Scientist: The target is ribosomal RNA small subunit methyltransferase E from Corynebacterium.

Target sequence: MSLPTFVYDLDTVLAGGRPELPADSGVLDGAEGKHAATVKRIEVGERMLLIDGHGSGIEVIATATTKSAVTFDVDKRVSFPARPAVTIVQALPKSERSELAVDLMTQGGVDVIVPWQAARSIAKWGAKADKAVAKWRSMAVSASKQSRRMHIPEITGLAETGAVIERIAELTARGGLAVLLHEESAVPFTSLEFGDNEVLFVVGPEGGLAPDEVVKFQEAGAVTALLGPEVLRTASAGLVTLAAHGALARW

Starting minibinder: MSEYEEFMYRAGRKLARGQITAEQLAELFAAAWPHLSQEAKDRLMRSYKMRATPGEFKRFKARLGELLR

Here is the predicted structure of the unmutated complex.
């Protein structure tokens, strides 16, 4: 039932035309080909799902293998159309839960994760920010393959509050909905009218959103909402939010 | 928008997915450069700045400058 899933990247060379997944046959090579052949030990006759990470994929049957590549025939094309984007601005969780948050949000269907250095975040990436983002990106790819998700989430660079404000303002200017998940909000999450909007959710750190952050985000156009009566851990809040939004609008 | 601009937005998203490096993005952008209006270049630069880490954006700009010399 669950096909082993690999990333087949078609946009590696600019040739003046649009890239396409193979129509009839092809070769999975490079790092993914080696992973398929050597780690996953794909054998001739086995089926695989190859995805481009942008909502398109092919189910294929292996016809030959080497130590570093799998040759295949295409069985069928599959797709999952893009939907209005869902962004989570994720205050940095405690370090031991950081990658768990990405795993959970990925299987929950997030499109963009913005790691955010909130005022009350205990974790600080500092000079390690590039490496931390790379770890989040690696987790998102792995979680996408494991959940068979056709759209690999984008992980941006670490944002300071000013960059988050700018992102909220740009979203709301184009008609999207920005929501702060705030335990003191009187507005139930279930009362929000999501429709077909592009949405952005701000998940605060364990210590909560600072009052001046709430004011600045609201001035940029965000609204607040209470997700539910329970207090959620920072690393879990993204998944719960995605599920609630999914049930109300996206699914 | 043009086919080149659409491709370069996809390339920026691939950077943010960890699928290409900043240097690879610069190489693609340099190849697309003659086909892009100045307005398209400016929009793409803003998009990359919002997606890339500071280190990635620095390496991207350095490589792009080298290629466009």

Colleague: All structures and binding changes here are computer predictions, not laboratory measurements.

Scientist: Do Arg10Gln, Arg13Ala and Arg17Leu give the binder better affinity than it starts with?

Colleague: No, predicted affinity is far poorer, with no reliable bound structure. In the starting binder's first helix, Arg10 forms a salt bridge with target Asp11, Arg13 rests against target Glu154, and Arg17 hydrogen-bonds to target His54 and the Ile152 backbone. Removing three positive charges probably suits this acidic surface badly.

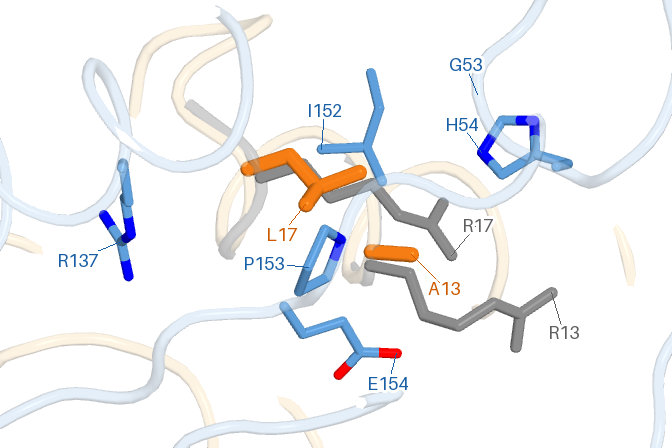
Arg17Leu and Arg13Ala on the earlier pose near target His54 and Glu154, with old side chains gray, new ones orange and target residues blue. Dashes in these pictures mark polar contacts in a single prediction; a bond that most other predictions lack is treated as absent in the text.

Scientist: Would Lys14Arg, Gln19Asn and Ala31Leu compromise the binder's hold?

Colleague: Yes, severely, the prediction suggests, and it finds no convincing placement. Binder Gln19 and Ala31 only graze the target, whereas Lys14 pairs with target Asp9 and hydrogen-bonds to the Asp11 backbone. That makes Lys14Arg the suspect, though this candidate cannot separate the edits.

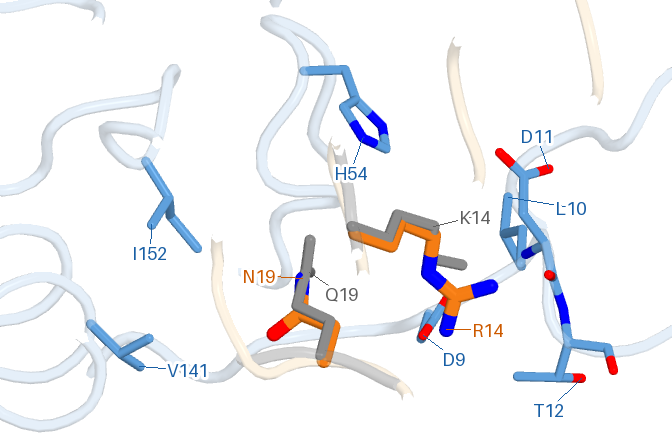
Gln19Asn and Lys14Arg on the earlier pose near target Asp9, Asp11 and Ile152.

Scientist: Where does the candidate with Glu3Arg, Leu15Ala and Glu56Arg stand?

Colleague: Far behind the starting design in predicted binding, with its position uncertain. Binder Glu3 is peripheral, but the Leu15 backbone and the Glu56 side chain both engage target Arg137. Reversing the charge at 56 plausibly turns a salt bridge into repulsion.

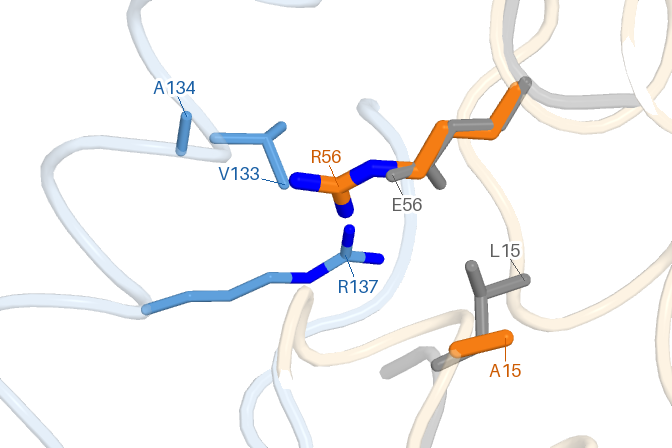
Glu56Arg and Leu15Ala on the earlier pose near target Arg137.

Scientist: What's the binding verdict on Gln19Leu?

Colleague: Favorable: stronger predicted binding, so this becomes the working design. Glutamine in this binder loop only brushes the target, while leucine settles against target Val7 and Ile152. Matching nonpolar side chains probably explains the gain. Elsewhere, binder Tyr4 picks up contact with target Leu14, and binder Arg51 loses a backbone hydrogen bond to target Gly157.

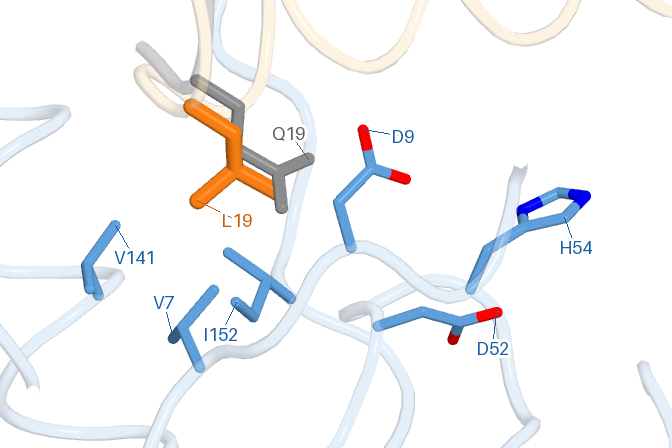
Gln19Leu beside target Val7 and Ile152.

Scientist: Following Leu15Tyr, Ala16Gly and Leu19Gln, how does the binder compare with the working design?

Colleague: It is predicted to bind far worse, with no dependable pose. Reverting position 19 gives up the nonpolar contact. Binder Leu15 and Ala16 hydrogen-bond through their backbones to target Arg137, and Ala16 also bonds to the target Ile155 backbone. Flexible glycine or bulky tyrosine could unsettle that helix end.

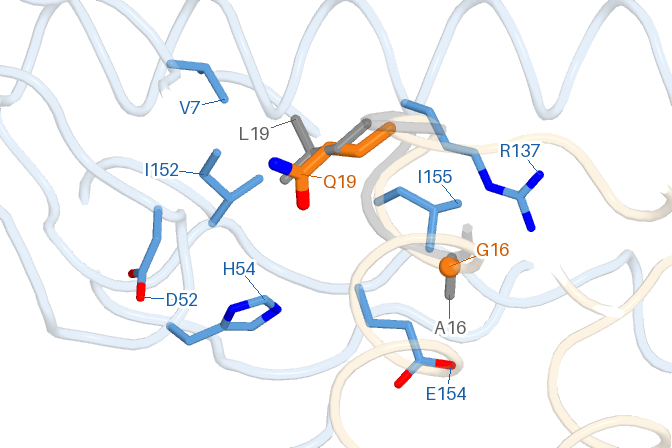
Ala16Gly and Leu19Gln on the earlier pose near target Val7, Arg137 and Ile155.

Scientist: Do Phe7Ala, Arg10Glu and Pro54Ala bring a gain in affinity?

Colleague: No, computed affinity drops sharply and no clear complex emerges. Binder Pro54 hardly reaches the target, but alanine at 7 removes a ring lying against target Asp11 and Leu14. Glutamate at 10 would also face the negative charge of that aspartate.

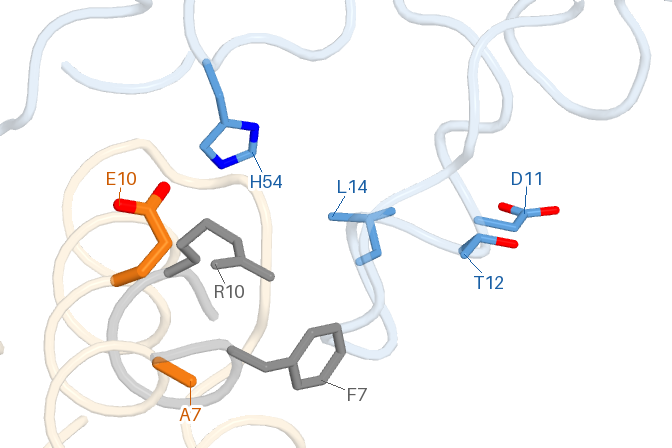
Arg10Glu and Phe7Ala on the earlier pose near target Asp11 and Leu14.

Scientist: Do Tyr4Arg, Leu28Ile and Arg51Glu give better affinity than the working design has?

Colleague: No, much poorer predicted affinity. In the binder's third helix, Glu51 keeps the backbone bond to target Arg137 but replaces a salt bridge to target Glu154 with a likely repulsion. Binder position 4 loses its contacts, and 28 has no steady ones either way. The salt bridges from binder Arg10 and Lys14 to target Asp11 also disappear.

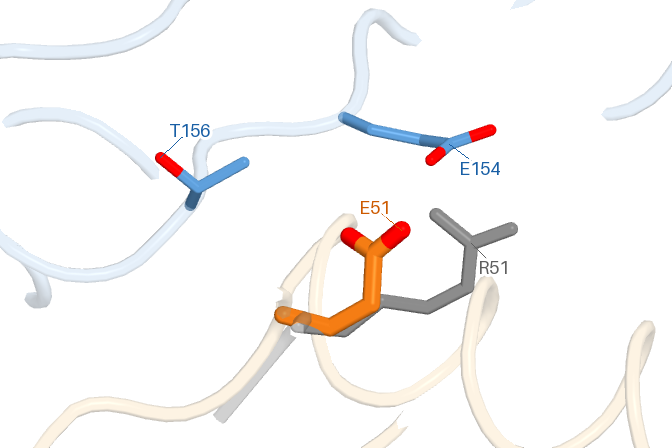
Arg51Glu beside target Glu154 and Thr156.

Scientist: Would Glu3Tyr, Tyr4Gln and Arg17Leu weaken the hold?

Colleague: Yes, it is expected to loosen greatly. Binder positions 3 and 4 lose their contacts. Leu17 still touches target Ile152, but cannot reproduce arginine's hydrogen bonds to target His54 and the Gly53 and Ile152 backbones. Both candidates containing Arg17Leu fare badly, although neither isolates it.

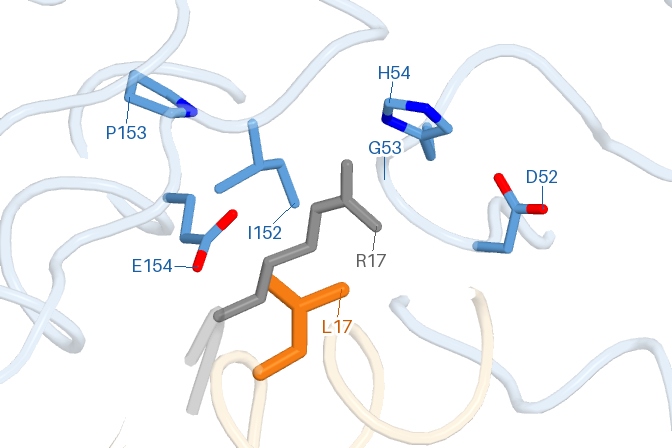
Arg17Leu beside target Gly53, His54 and Ile152.

Scientist: Where does Arg10Glu alone stand?

Colleague: Far behind the working design in predicted binding, without a trustworthy pose. Binder Arg10 pairs with target Asp11 and leans on target His54. Reversing its charge is enough for a large loss, probably because attraction to the aspartate becomes repulsion.

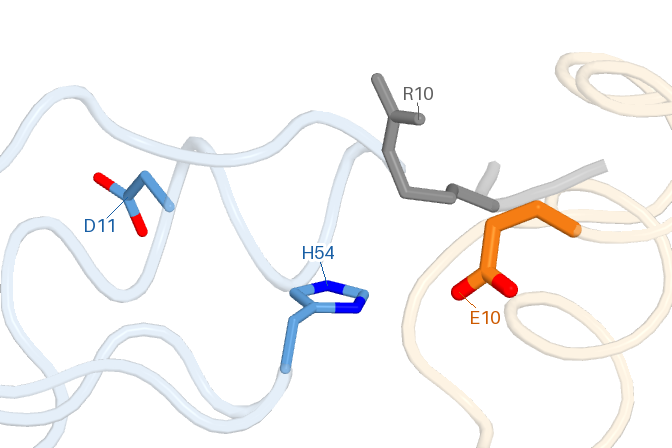
Arg10Glu on the earlier pose near target Asp11 and His54.

Scientist: What's the verdict on Ala16Glu, Ala52Gly and Glu56Gln?

Colleague: Unfavorable: much weaker predicted binding, and the placement is unresolved. Binder Ala16 sits against target Glu154, where glutamate would add bulk and like charge. Glutamine at 56 cannot form the salt bridge to target Arg137, and glycine may loosen the binder loop at 52. Any of these could contribute.

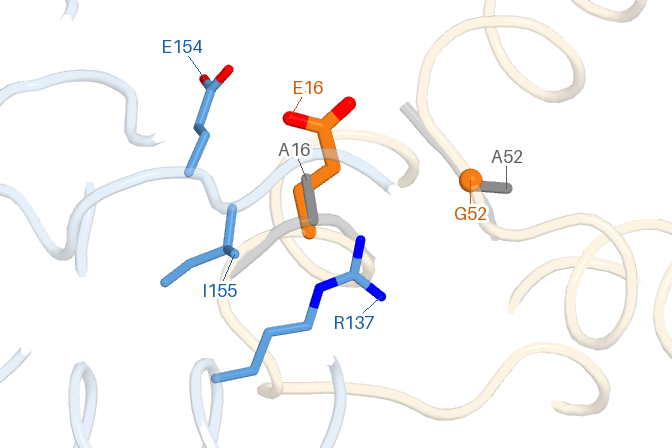
Ala16Glu and Ala52Gly on the earlier pose near target Arg137 and Glu154.

Scientist: How does the binder compare after Tyr4Glu, His35Phe and Pro54Ala?

Colleague: It is predicted to bind better, and all three edits join the working design. The contacts don't readily explain why. Binder position 4 gives up target Leu14 and Gly17, 35 makes no steady contact, and 54 still just skims target Asp130. Binder Arg51 regains its backbone bond to target Gly157, but no single edit can be credited.

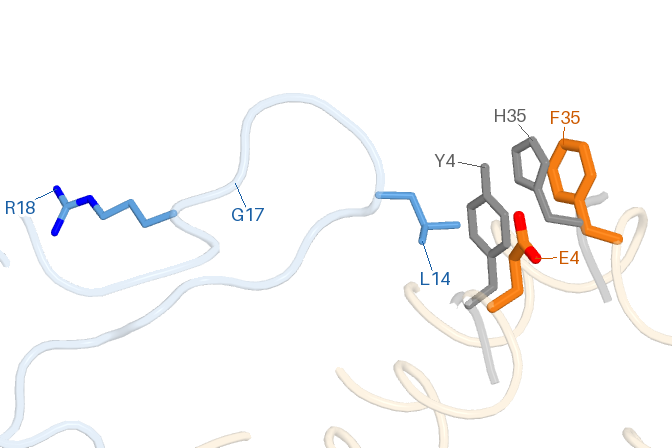
Tyr4Glu and His35Phe, with target Leu14, Gly17 and Arg18.

Scientist: Do Phe7Arg, Trp33Ser and Ala54Pro improve affinity?

Colleague: No, they reduce predicted affinity. Binder Phe7 now lies against target Thr12, a contact arginine fails to keep, and binder Thr53 stops packing against target Gly157. Binder Trp33 has no steady target contact, but losing so large a ring might disturb the fold. Proline at 54 remains marginal to the interface.

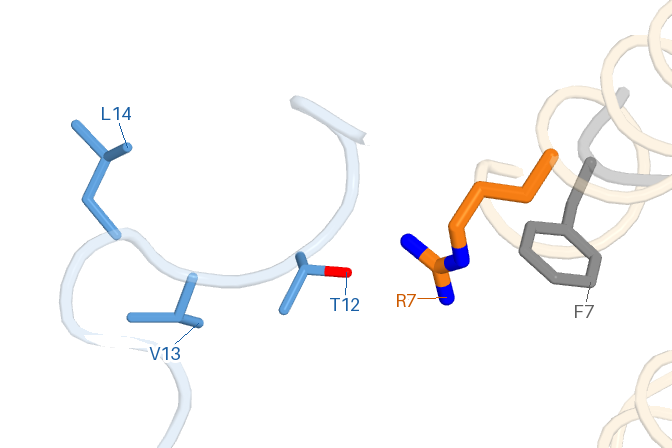
Phe7Arg near target Thr12, Val13 and Leu14.

Scientist: Do Leu15Gln, Thr53Ser and Ala54Ser give better affinity?

Colleague: No, modelled affinity is far poorer. Binder Ser53 preserves the hydrogen bond to target Asp130 but, lacking threonine's methyl group, no longer nestles against that residue or target Val133 and Gly157. Binder Gln15 loses the backbone bond to target Arg137, suggesting that side chains can influence even backbone contacts. Position 54 changes little.

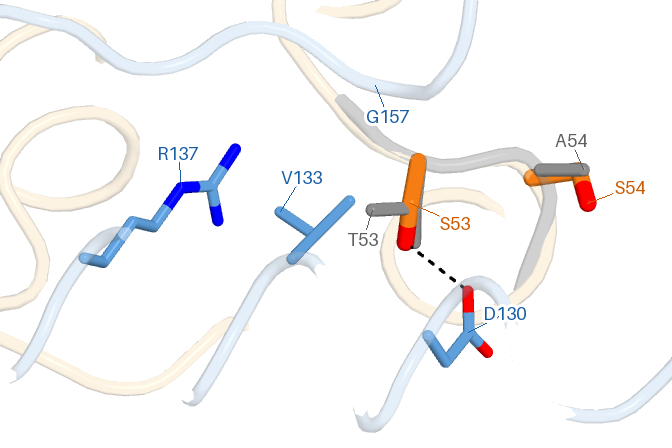
Thr53Ser and Ala54Ser near target Asp130, Val133 and Gly157.

Scientist: Would Glu56Ala compromise the hold?

Colleague: Yes, the predicted hold is far weaker, with no settled binding position. Alanine removes the carboxylate through which the binder's fourth helix pairs with target Arg137. As the only edit, it points to that salt bridge as an anchor.

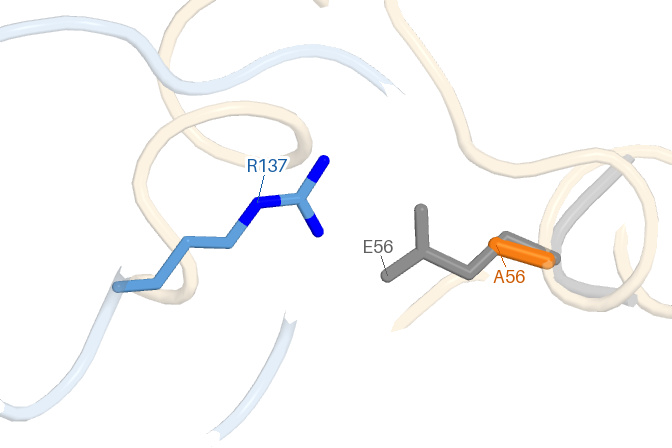
Glu56Ala on the earlier pose near target Arg137.

Scientist: And where does Glu56Asn stand?

Colleague: Far behind the working design in predicted binding, again without a credible pose. Asparagine can hydrogen-bond, but it is neutral and shorter than glutamate. Polarity alone seems insufficient opposite target Arg137.

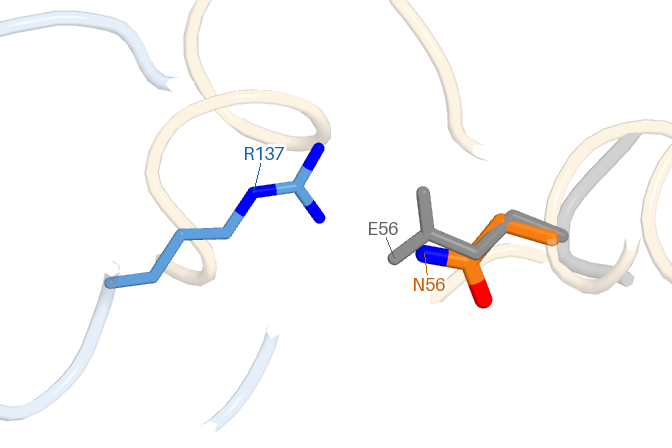
Glu56Asn on the earlier pose near target Arg137.

Scientist: What's the verdict on Lys14Arg by itself?

Colleague: Unfavorable: much weaker predicted binding. Binder Lys14 forms a salt bridge with target Asp9, hydrogen-bonds to the target Leu10 backbone and touches target His54. Arginine loses all of these and contacts target Gly16 instead. The charge is unchanged, so its broader tip probably fits this site poorly.

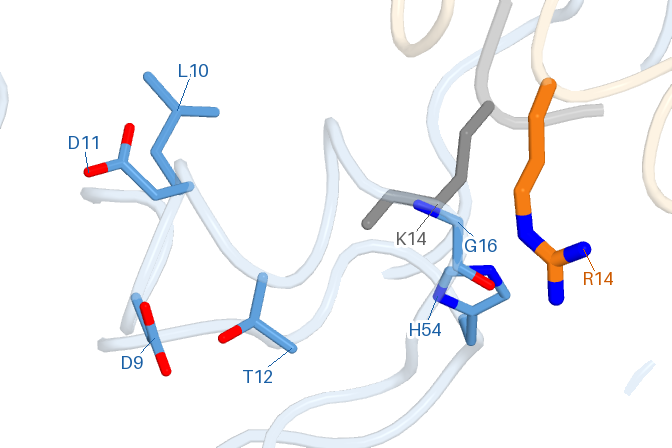
Lys14Arg with target Asp9, Leu10, Gly16 and His54.

Scientist: Which design comes out best overall?

Colleague: The working design carrying Tyr4Glu, Gln19Leu, His35Phe and Pro54Ala. It is predicted to bind far better than the start, with a confidently modelled interface.

Final sequence: MSEEEEFMYRAGRKLARGLITAEQLAELFAAAWPFLSQEAKDRLMRSYKMRATAGEFKRFKARLGELLR

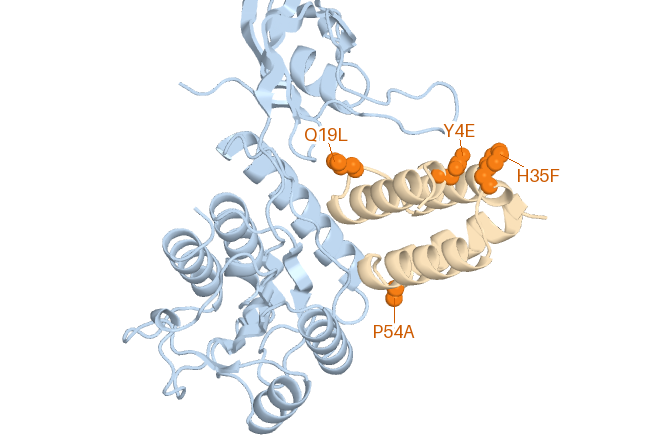
The final complex, with the target pale blue, the binder pale orange and side chains differing from the start as orange spheres.

Scientist: So what does this target want from a binder?

Colleague: The predictions favor positive side chains facing its acidic residues: binder Lys14 at target Asp9, Arg13 and Arg51 at target Glu154, and Arg59 at target Asp130. Target Arg137 calls for the opposite charge, supplied by binder Glu56, and also bonds to the backbones of binder Leu15, Ala16 and Arg51.

Around these, they favor nonpolar Leu19 against target Ile152, Phe7 against target Thr12, a small residue at 16, and Arg17 and Thr53, which both pack and hydrogen-bond. Single edits support only the choices at binder positions 10, 14, 19 and 56; the rest is inferred from contacts and combined edits.

The predictions argue against neutralizing Glu56, swapping Lys14 for arginine, or placing acids opposite the target's acids. That includes binder position 10, where arginine does far better than glutamate, even though its salt bridge is absent from the final model.